# A minibinder on the helix and strand of an Lrp/AsnC regulator

The surface covered in this design run lies toward the C-terminal end of an Lrp/AsnC family transcriptional regulator from Alteromonadales. It consists of a helix, the β-strand that follows it and the short loop between them. The binder is a 64-residue miniprotein.

Target sequence: MNVDKKDKEILELLIKNARISVAEISRQVHLARTTVQERIARLESKNIIKGYTTIVSHFDEPSYLTAMVGLSVETKAFDQLVATLQAIPEVTRCLATSGGYDLCLEVYVSNINKLEEVLAMLGTLKGVNKTDSNIVLNSYFQR

Starting binder sequence: SNTKEMRIHAVNPPEALIRALAAIIVRRQRELLRPERIEMEHRVFFSKRTGLWHFELTIIIFLN

Predicted structure:
């Protein structure tokens, strides 16, 4: 990957504010606007910039729920379990963690009945000895 | 192993929600796992760290 120091500076600005103007980037990194445009286009074409997204609040959907779920898992079941979890659309993250649990999941559902279904199903998976679910109260920020 | 454990934490939930969730989960576990027995307990406590009431539901499932 041929990402030089100026490319890294441009990336940091875009990470901080994806709506930053080329003119503002140009001024901050001391490159001509056309050079900034060319560098951004190259970073996109090489899939170093994989995309842009908008983070939206659920301001009118109070029933949406997130739970963080820790799983204690038998060692031999680990790979099969990860594959099974990949097929569950409500499981939006699956992380191997150090500490008291082997996996940490993020579960995102539209209502409490759906949350029950997912949590109950997780408790039945082969190799899962213990689940520990924490229902998320607030998301204060996300970077 | 002959046991499975499920623990669910909620902060300041509506009281009816906790009862409904506990009942539904226990019924679902009986259907899916056909266990020898299920034990359930809950704790209610105030956390100085959060300044809120916490509910903790623990379900222990004893398999055949």
């Amino acid at each position: 990957m041929n990402v030089d120091k100026k490319d890294k500076e441009i990336l940091e600005l875009l990470i901080k504010n994806a709506r930053i103007s080329v003119a503002e980037i140009s001024r901050q990194v001391h490159l001509a606007r056309t050079t900034v445009q060319e560098r951004i286009a190259r970073l996109e074409s090489k899939n170093i910039i994989k995309g842009y997204t908008t983070i939206v609040s659920h301001f009118d959907e109070p029933s949406y729920l997130t739970a963080m779920v820790g799983l204690s898992v038998e060692t031999k079941a680990f790979d099969q379990l990860v594959a099974t979890l990949q097929a569950i659309p409500e499981v939006t993250r699956c992380l191997a963690t150090s500490g008291g649990y082997d996996l940490c999941l993020e579960v995102y559902v539209s209502n409490i009945n759906k949350l029950e279904e997912v949590l109950a199903m997780l408790g039945t998976l082969k190799g899962v000895n213990k689940t520990d679910s924490n229902i998320v109260l607030n998301s204060y920020f996300q970077r | 192993s002959n046991t499975k454990e499920m623990r669910i934490h909620a902060v300041n939930p509506p009281e009816a929600l906790i009862r409904a969730l506990a009942a539904i989960i226990v019924r679902r576990q009986r259907e899916l796992l056909r266990p020898e027995r299920i034990e359930m307990e809950h704790r209610v406590f105030f956390s100085k760290r959060t300044g809120l009431w916490h509910f903790e539901l623990t379900i222990i499932i004893f398999l055949n």

All structures and binding effects described here come from computation, not measurement. Each step mutates the best design so far and is judged against it. Residues numbered above 100 belong to the target, and all others named here belong to the binder.

## The binder's first strand, helix and loops

Step 1 introduces E5M+R7K in the binder's first strand. The starting design has no reliably modelled placement on the target, so neither original residue has a known partner. Under these mutations, predicted affinity goes down. The variant cannot be placed reliably either, which leaves no contacts to explain the decline, and the starting design is retained.

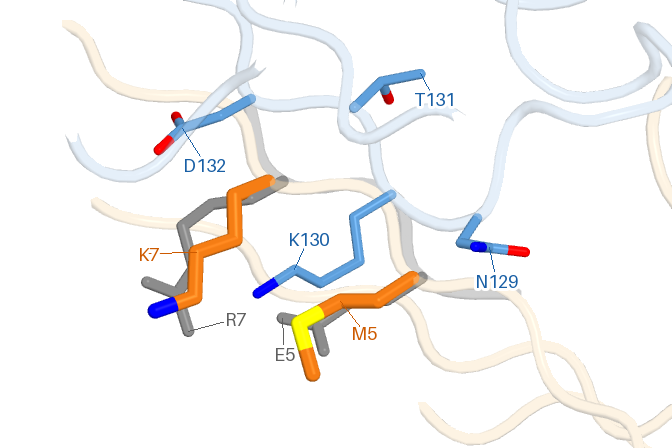
E5M and R7K near target N129, K130, T131 and D132, with old side chains in gray, new ones in orange and target residues in blue. Here and below, any dashes link polar atoms that lie close in one sampled model; only those that persist from model to model count as bonds in the text.

Step 2 combines P13E, in a loop, with I24R, in the helix, again with no known contacts for the old residues. The computed result is that binding improves, and both mutations are carried forward. The binder now has a defined placement, with R24 hydrogen bonding to target N113 and forming a salt bridge with E116, while E13 has no consistent partner. Arginine plausibly suits this polar, acidic patch better than isoleucine, although the two mutations are not tested separately.

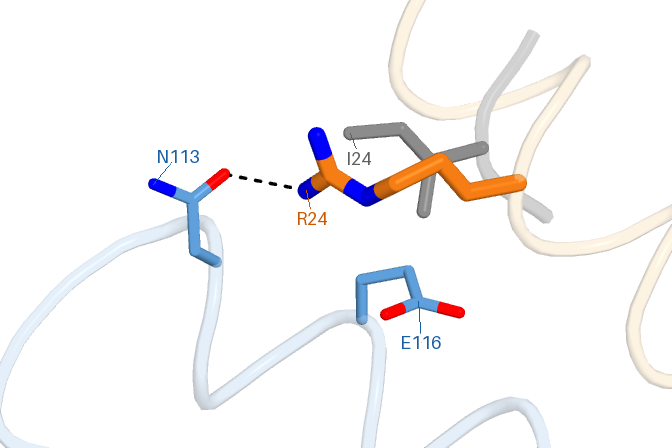
I24R beside target N113 and E116.

Step 3 makes L33Y at a helix position where leucine rests against target T124. In the L33Y variant, predicted recognition of the target is poorer than in the best design so far. The placement of the binder becomes uncertain again, so the tyrosine has no assignable contacts. Its larger, rigid ring may fit poorly at the end of the target helix. Leucine stays.

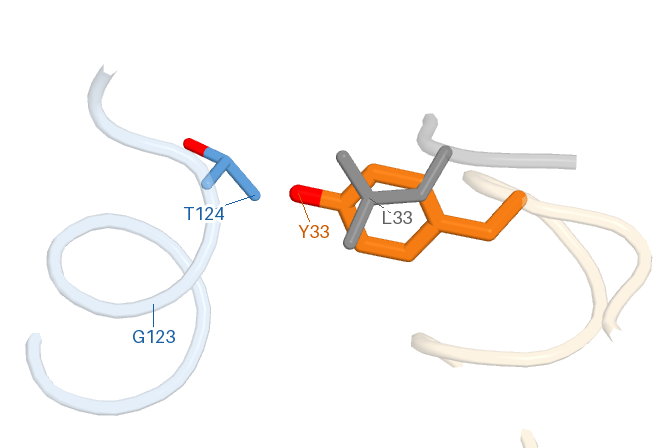
L33Y with target G123 and T124.

Step 4 pairs M6L with T50F. The strand residue M6 lies against target G123, and the loop residue T50 touches L137. M6L+T50F is predicted to be unfavorable for binding and is dropped. L6 still meets G123 and also reaches T131, whereas F50 no longer holds onto the target. Either the lost loop contact or the exchange of flexible methionine for branched leucine could be responsible.

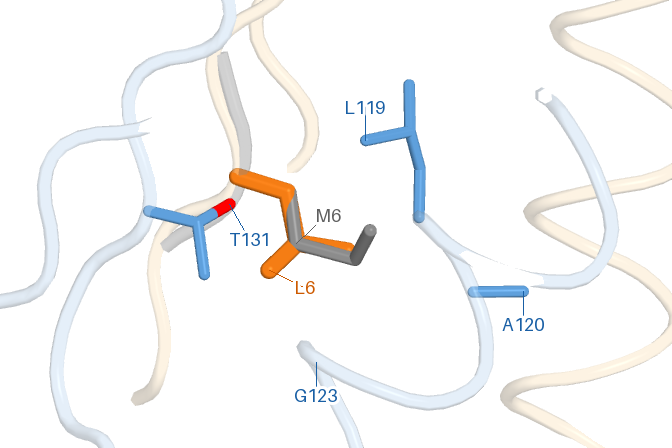
M6L among target L119, A120, G123 and T131.

Step 5 tests P14D, replacing a loop proline that has no lasting contact with the target. Under P14D, modelled affinity goes up, and the mutation is kept. The aspartate also stays clear of the target, but contacts change elsewhere. Binder A10 now meets I135 and L17 meets I112, while I8 leaves L119, I25 leaves E116 and L52 leaves L137. The benefit appears indirect, perhaps because removing proline's backbone constraint lets the strand and helix settle differently.

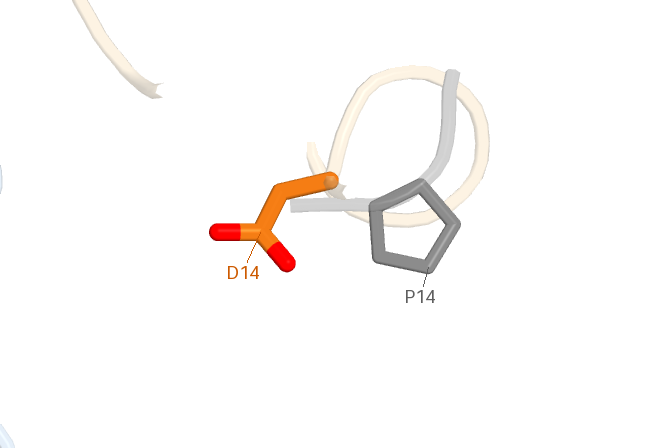
P14D, with the old binder laid onto the new pose and no target residue near enough to be drawn.

## Along the target's strand and helix

Step 6 places I8Q in the first strand, where isoleucine at this stage only grazes target S133. The computed consequence is that binding deteriorates sharply, and I8 is retained. The variant has no dependable placement on the target. So light a contact hardly accounts for so large a loss. More probably, the hydrophobic, β-branched isoleucine supports the strand and its packing in a way that polar glutamine cannot.

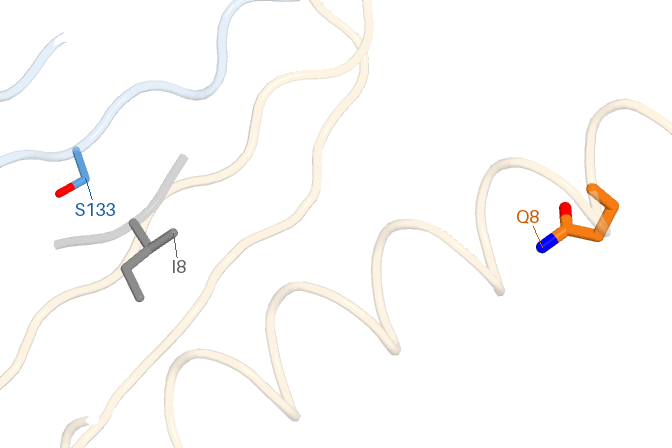
I8Q near target S133, with the variant laid onto the earlier design's pose.

Step 7 makes R28K in the helix. The arginine forms a salt bridge with target E116 and leans on A120. In the R28K variant, predicted recognition is about equal to that of the best design so far, which remains unchanged. Lysine keeps the A120 contact but not the salt bridge, and binder L17 parts from I112. That particular salt bridge thus seems dispensable here, at least while the position keeps a long, positively charged side chain.

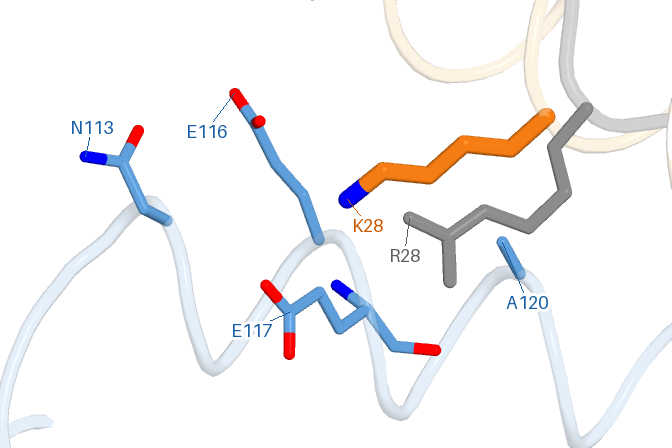
R28K facing target N113, E116, E117 and A120.

Step 8 combines R7N with Q29Y. The backbone of R7 hydrogen bonds to the backbone of target T131 and S133, and the residue lies against D132. In the helix, Q29 hydrogen bonds to the backbone of A120. R7N+Q29Y is computed to be unfavorable for binding and is not adopted. N7 preserves the contacts of R7. Y29 trades the hydrogen bond for packing across A120, G123 and T124, and binder I25 loses touch with A120. The ring may hold the helices apart, but asparagine's weak preference for strands could also contribute.

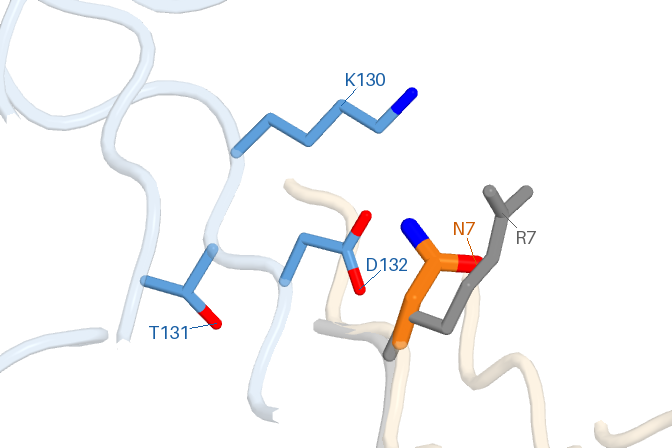
R7N beside target K130, T131 and D132.

Step 9 introduces L21M+P35G. The helix residue L21 sits against target E116, and the loop residue P35 has no regular partner on the target. Under this pair, predicted affinity rises steeply, and both mutations are carried forward.

The new residues do little directly, since M21 only brushes I135 and G35 makes no persistent contact. Along the strand, however, binder I8 regains L119 and H9 gains a hydrogen bond to D132. K4 now hydrogen bonds to the backbone of T124 in place of G123 and V128, while L17 leaves I112. A more adaptable side chain at 21, a freer loop at 35, or both may allow the binder to seat more closely.

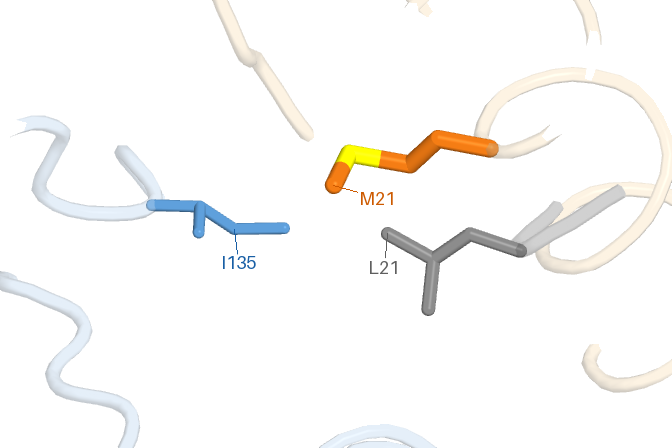
L21M near target I135, with the old binder laid onto the new pose.

## The binder's sheet and neighboring positions

Step 10 tests A10Y in the first strand, where the alanine methyl group meets target I135. The prediction is that binding deteriorates, so alanine remains. Tyrosine also lies against I135 and finds no additional partner. The contacts do not explain the loss, although the site may simply have too little room for a ring.

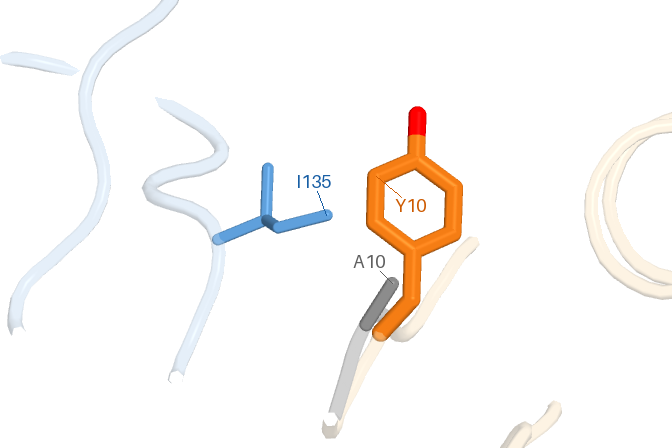
A10Y against target I135.

Step 11 makes R7K on its own. R7 still pairs through its backbone with target T131 and S133 and rests on D132. In the R7K variant, modelled recognition essentially matches that of the best design so far, and arginine is kept. Lysine reproduces the same contacts, as expected where the hydrogen bonds come from the main chain rather than the tip of the side chain.

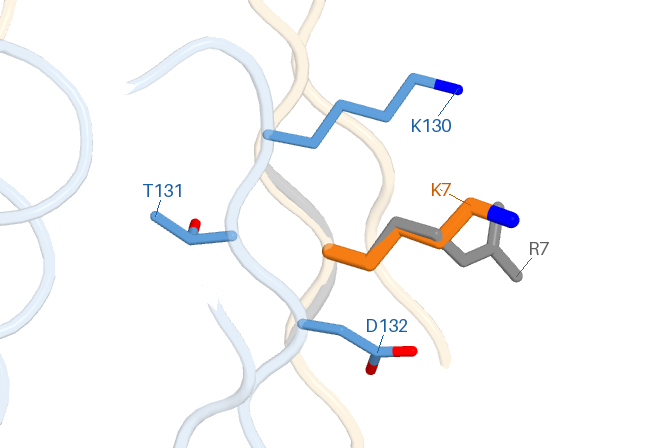
R7K alongside target K130, T131 and D132.

Step 12 reverses a charge with E41R, in the binder's second strand, where the glutamate does not engage the target. E41R is predicted to be roughly neutral for binding and is not carried forward. The arginine does not engage the target either, which suggests that charge matters little at this position outside the interface.

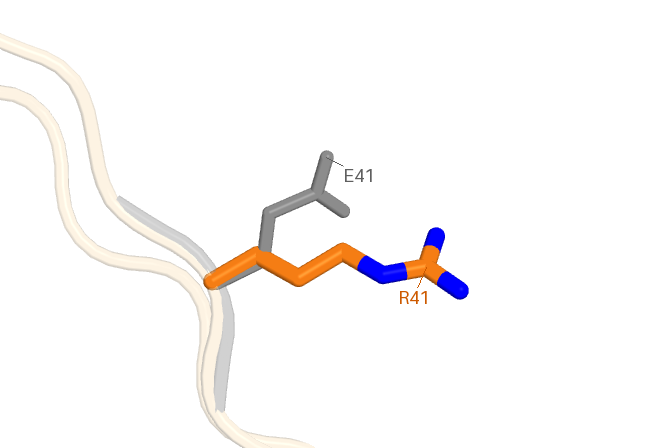
E41R, with no target residue close enough to be drawn.

Step 13 joins Q29M with K48R. Q29 now hydrogen bonds to the backbone of target E116, and the loop residue K48 has no stable contact. Under Q29M+K48R, computed affinity holds about steady, and the best design so far stands. M29 lies against E116 and A120, while R48 stays off the target. Packing by a flexible side chain of similar size may compensate for the missing hydrogen bond.

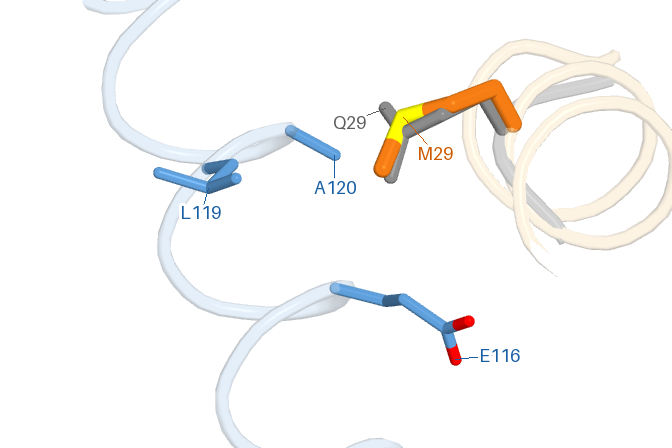
Q29M near target E116, L119 and A120.

Step 14 makes I8Y, at a point when the isoleucine is in contact with target L119. The modelled effect is that binding deteriorates, and I8 stays. Tyrosine touches both L119 and S133. Binder E5 gains a salt bridge with K130, N12 reaches L137 and M21 settles against I135, but A10 loses I135 and V11 loses L137. The larger ring apparently disturbs the far end of the strand, and the added contacts do not make up for it.

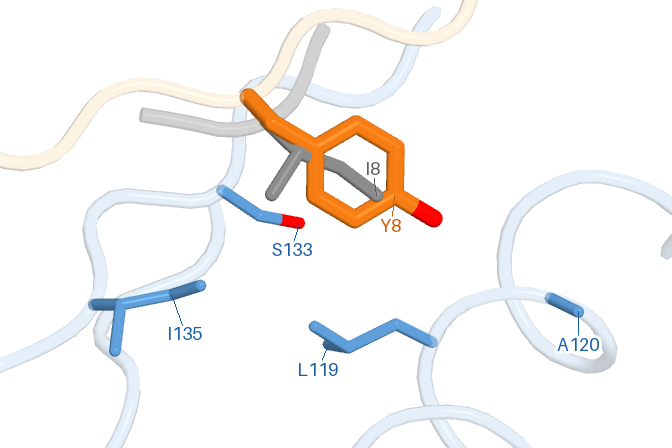
I8Y among target L119, A120, S133 and I135.

Step 15 combines K4V with R7T. K4 hydrogen bonds to the backbone of target T124 and L125, and R7 pairs with T131 and S133 while touching D132. In the K4V+R7T variant, predicted recognition is on a par with the best design so far, so neither mutation is kept. V4 rests instead on V128 and N129. T7 maintains the backbone pairing and adds hydrogen bonds to D132 and the T131 backbone, and binder Q29 comes against A120. Both new residues favor strands, which may help offset the lost lysine bonds.

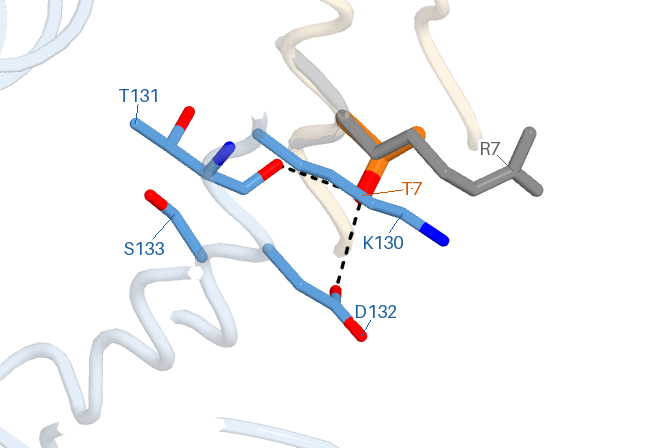
R7T with target K130, T131, D132 and S133.

## Around L119 and the acidic face of the target helix

Step 16 introduces I8N, replacing the side chain that lies against target L119. I8N is predicted to be strongly unfavorable for binding and is discarded. Asparagine holds no lasting contact, and the binder shifts. Its M21 and I25 move against I112, with I25 also touching E116, while K4 loses its bonds to T124 and L125 and E5 loses its backbone pairing with N129. As with glutamine, a polar amide seems unable to anchor this strand.

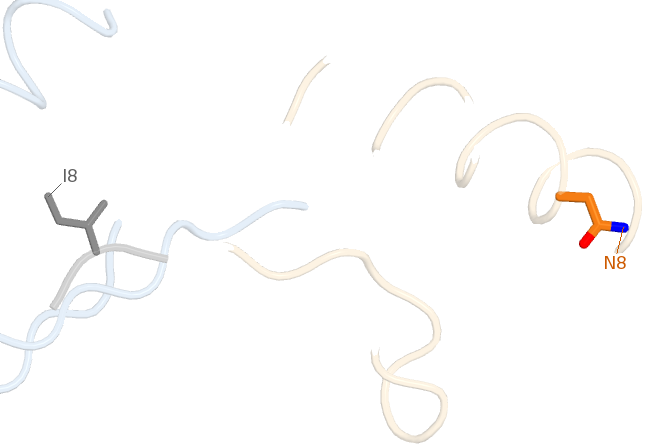
I8N, with the old binder laid onto the new pose and no target residue within drawing range.

Step 17 makes R24K+L32R in the helix. R24 lies along target I112 and E116 and forms a salt bridge with the latter, while L32 covers E116, E117 and A120. Under these mutations, predicted affinity falls sharply, and both original residues are retained. K24 touches only I112, and R32 only A120. Binder M21 gains I112, M6 moves from G123 to L119, and K4 bonds to the G123 backbone instead of T124 and L125. The lost salt bridge, the lost leucine packing or both may be the cause. Extra positive charge near this acidic face is evidently not enough in itself.

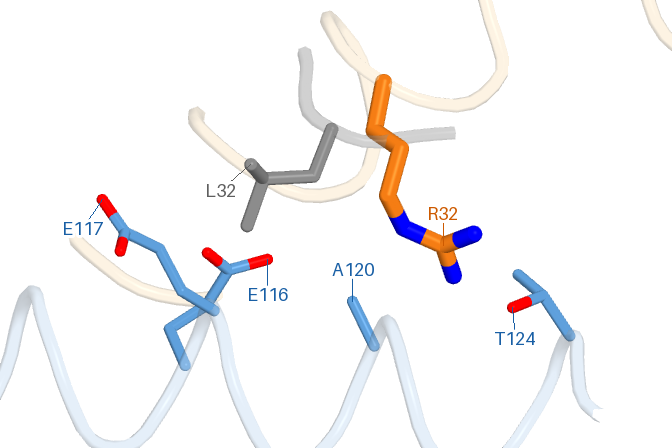
L32R facing target E116, E117, A120 and T124.

Step 18 tests E5Y in the first strand. E5 pairs through its backbone with target N129 and T131 and lies against K130. The computed outcome is that binding holds about steady, and glutamate stays. Tyrosine keeps all of these contacts, suggesting that the backbone pairing matters more here than a negative charge beside K130.

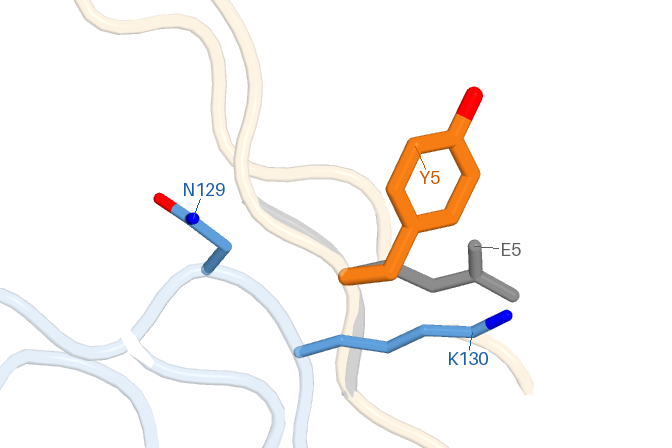
E5Y next to target N129 and K130.

Step 19 combines I8V with R28H. I8 touches target L119. R28 hydrogen bonds to N113, rests on E116 and forms salt bridges with E116 and E117. In the I8V+R28H variant, predicted recognition is poorer than in the best design so far, and the pair is dropped. V8 still reaches L119. H28 touches N113 and E116 and hydrogen bonds to E116, but forms no salt bridge. Binder R24 loses its packing against E116, although I25 gains that contact and E5 forms a salt bridge with K130. Valine may fill its site less well, or the shorter, largely uncharged histidine may suit the acidic patch less, and this step cannot distinguish the two.

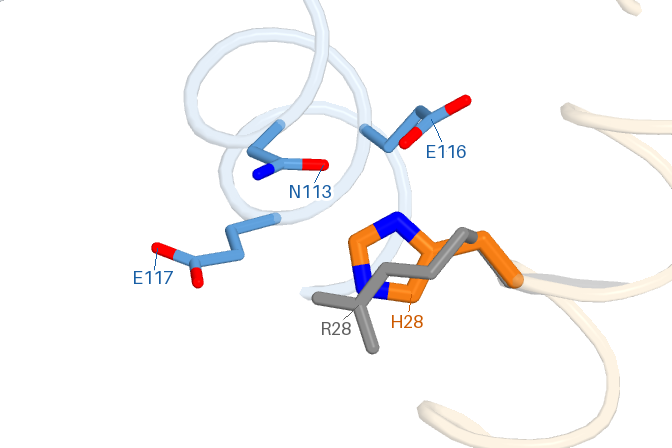
R28H beside target N113, E116 and E117.

## The assembled interface

The best design overall comes from step 9 and carries P13E+P14D+L21M+I24R+P35G. It is predicted to bind far better than the starting design, with a confidently modelled interface.

Final binder sequence: SNTKEMRIHAVNEDEALIRAMAARIVRRQRELLRGERIEMEHRVFFSKRTGLWHFELTIIIFLN

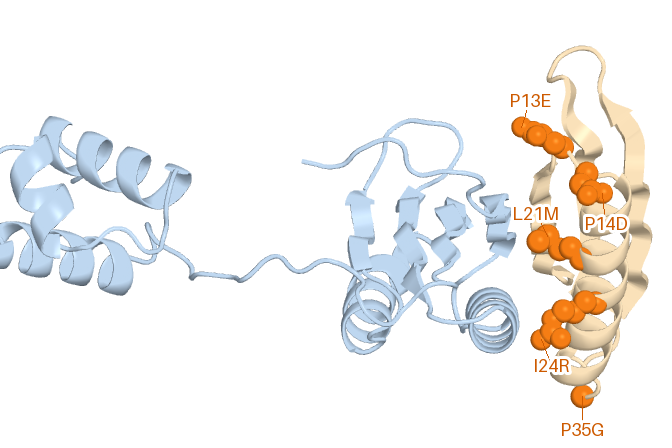
The whole final complex, with the target in pale blue, the binder in pale orange and side chains that differ from the start as orange spheres.

The predictions favor a binder that pairs one strand with the target's strand and lays a helix against the target's helix. Binder positions 5, 7 and 9 make backbone hydrogen bonds along target N129, T131, S133 and I135. Side chains at 5 and 7 have some latitude, with tyrosine tolerated at 5 and lysine at 7, as is threonine at 7 together with valine at 4. In the final design, K4 bonds to the backbone of T124 and L125, M6 rests on G123, H9 bonds to D132 and V11 meets L137. Position 8, against L119, is the most consistently sensitive. Isoleucine is favored there, with polar amides very costly and tyrosine also worse. At position 10, alanine is preferred to tyrosine against I135.

On the helix, the predictions favor long, positively charged side chains at 24 and 28, facing target N113, E116 and E117. Arginine serves at both, and lysine is tolerated at 28 in an earlier design. A flexible glutamine or methionine suits 29, and leucine at 32 covers the stretch from E116 to A120. Tyrosine at 33 is best avoided, as are the combinations containing Q29Y, R28H or R24K+L32R. Every predicted gain includes the replacement of a loop proline, with the new loop residue making no lasting contact, so the binder's loops appear to matter through how they position the strand and helix.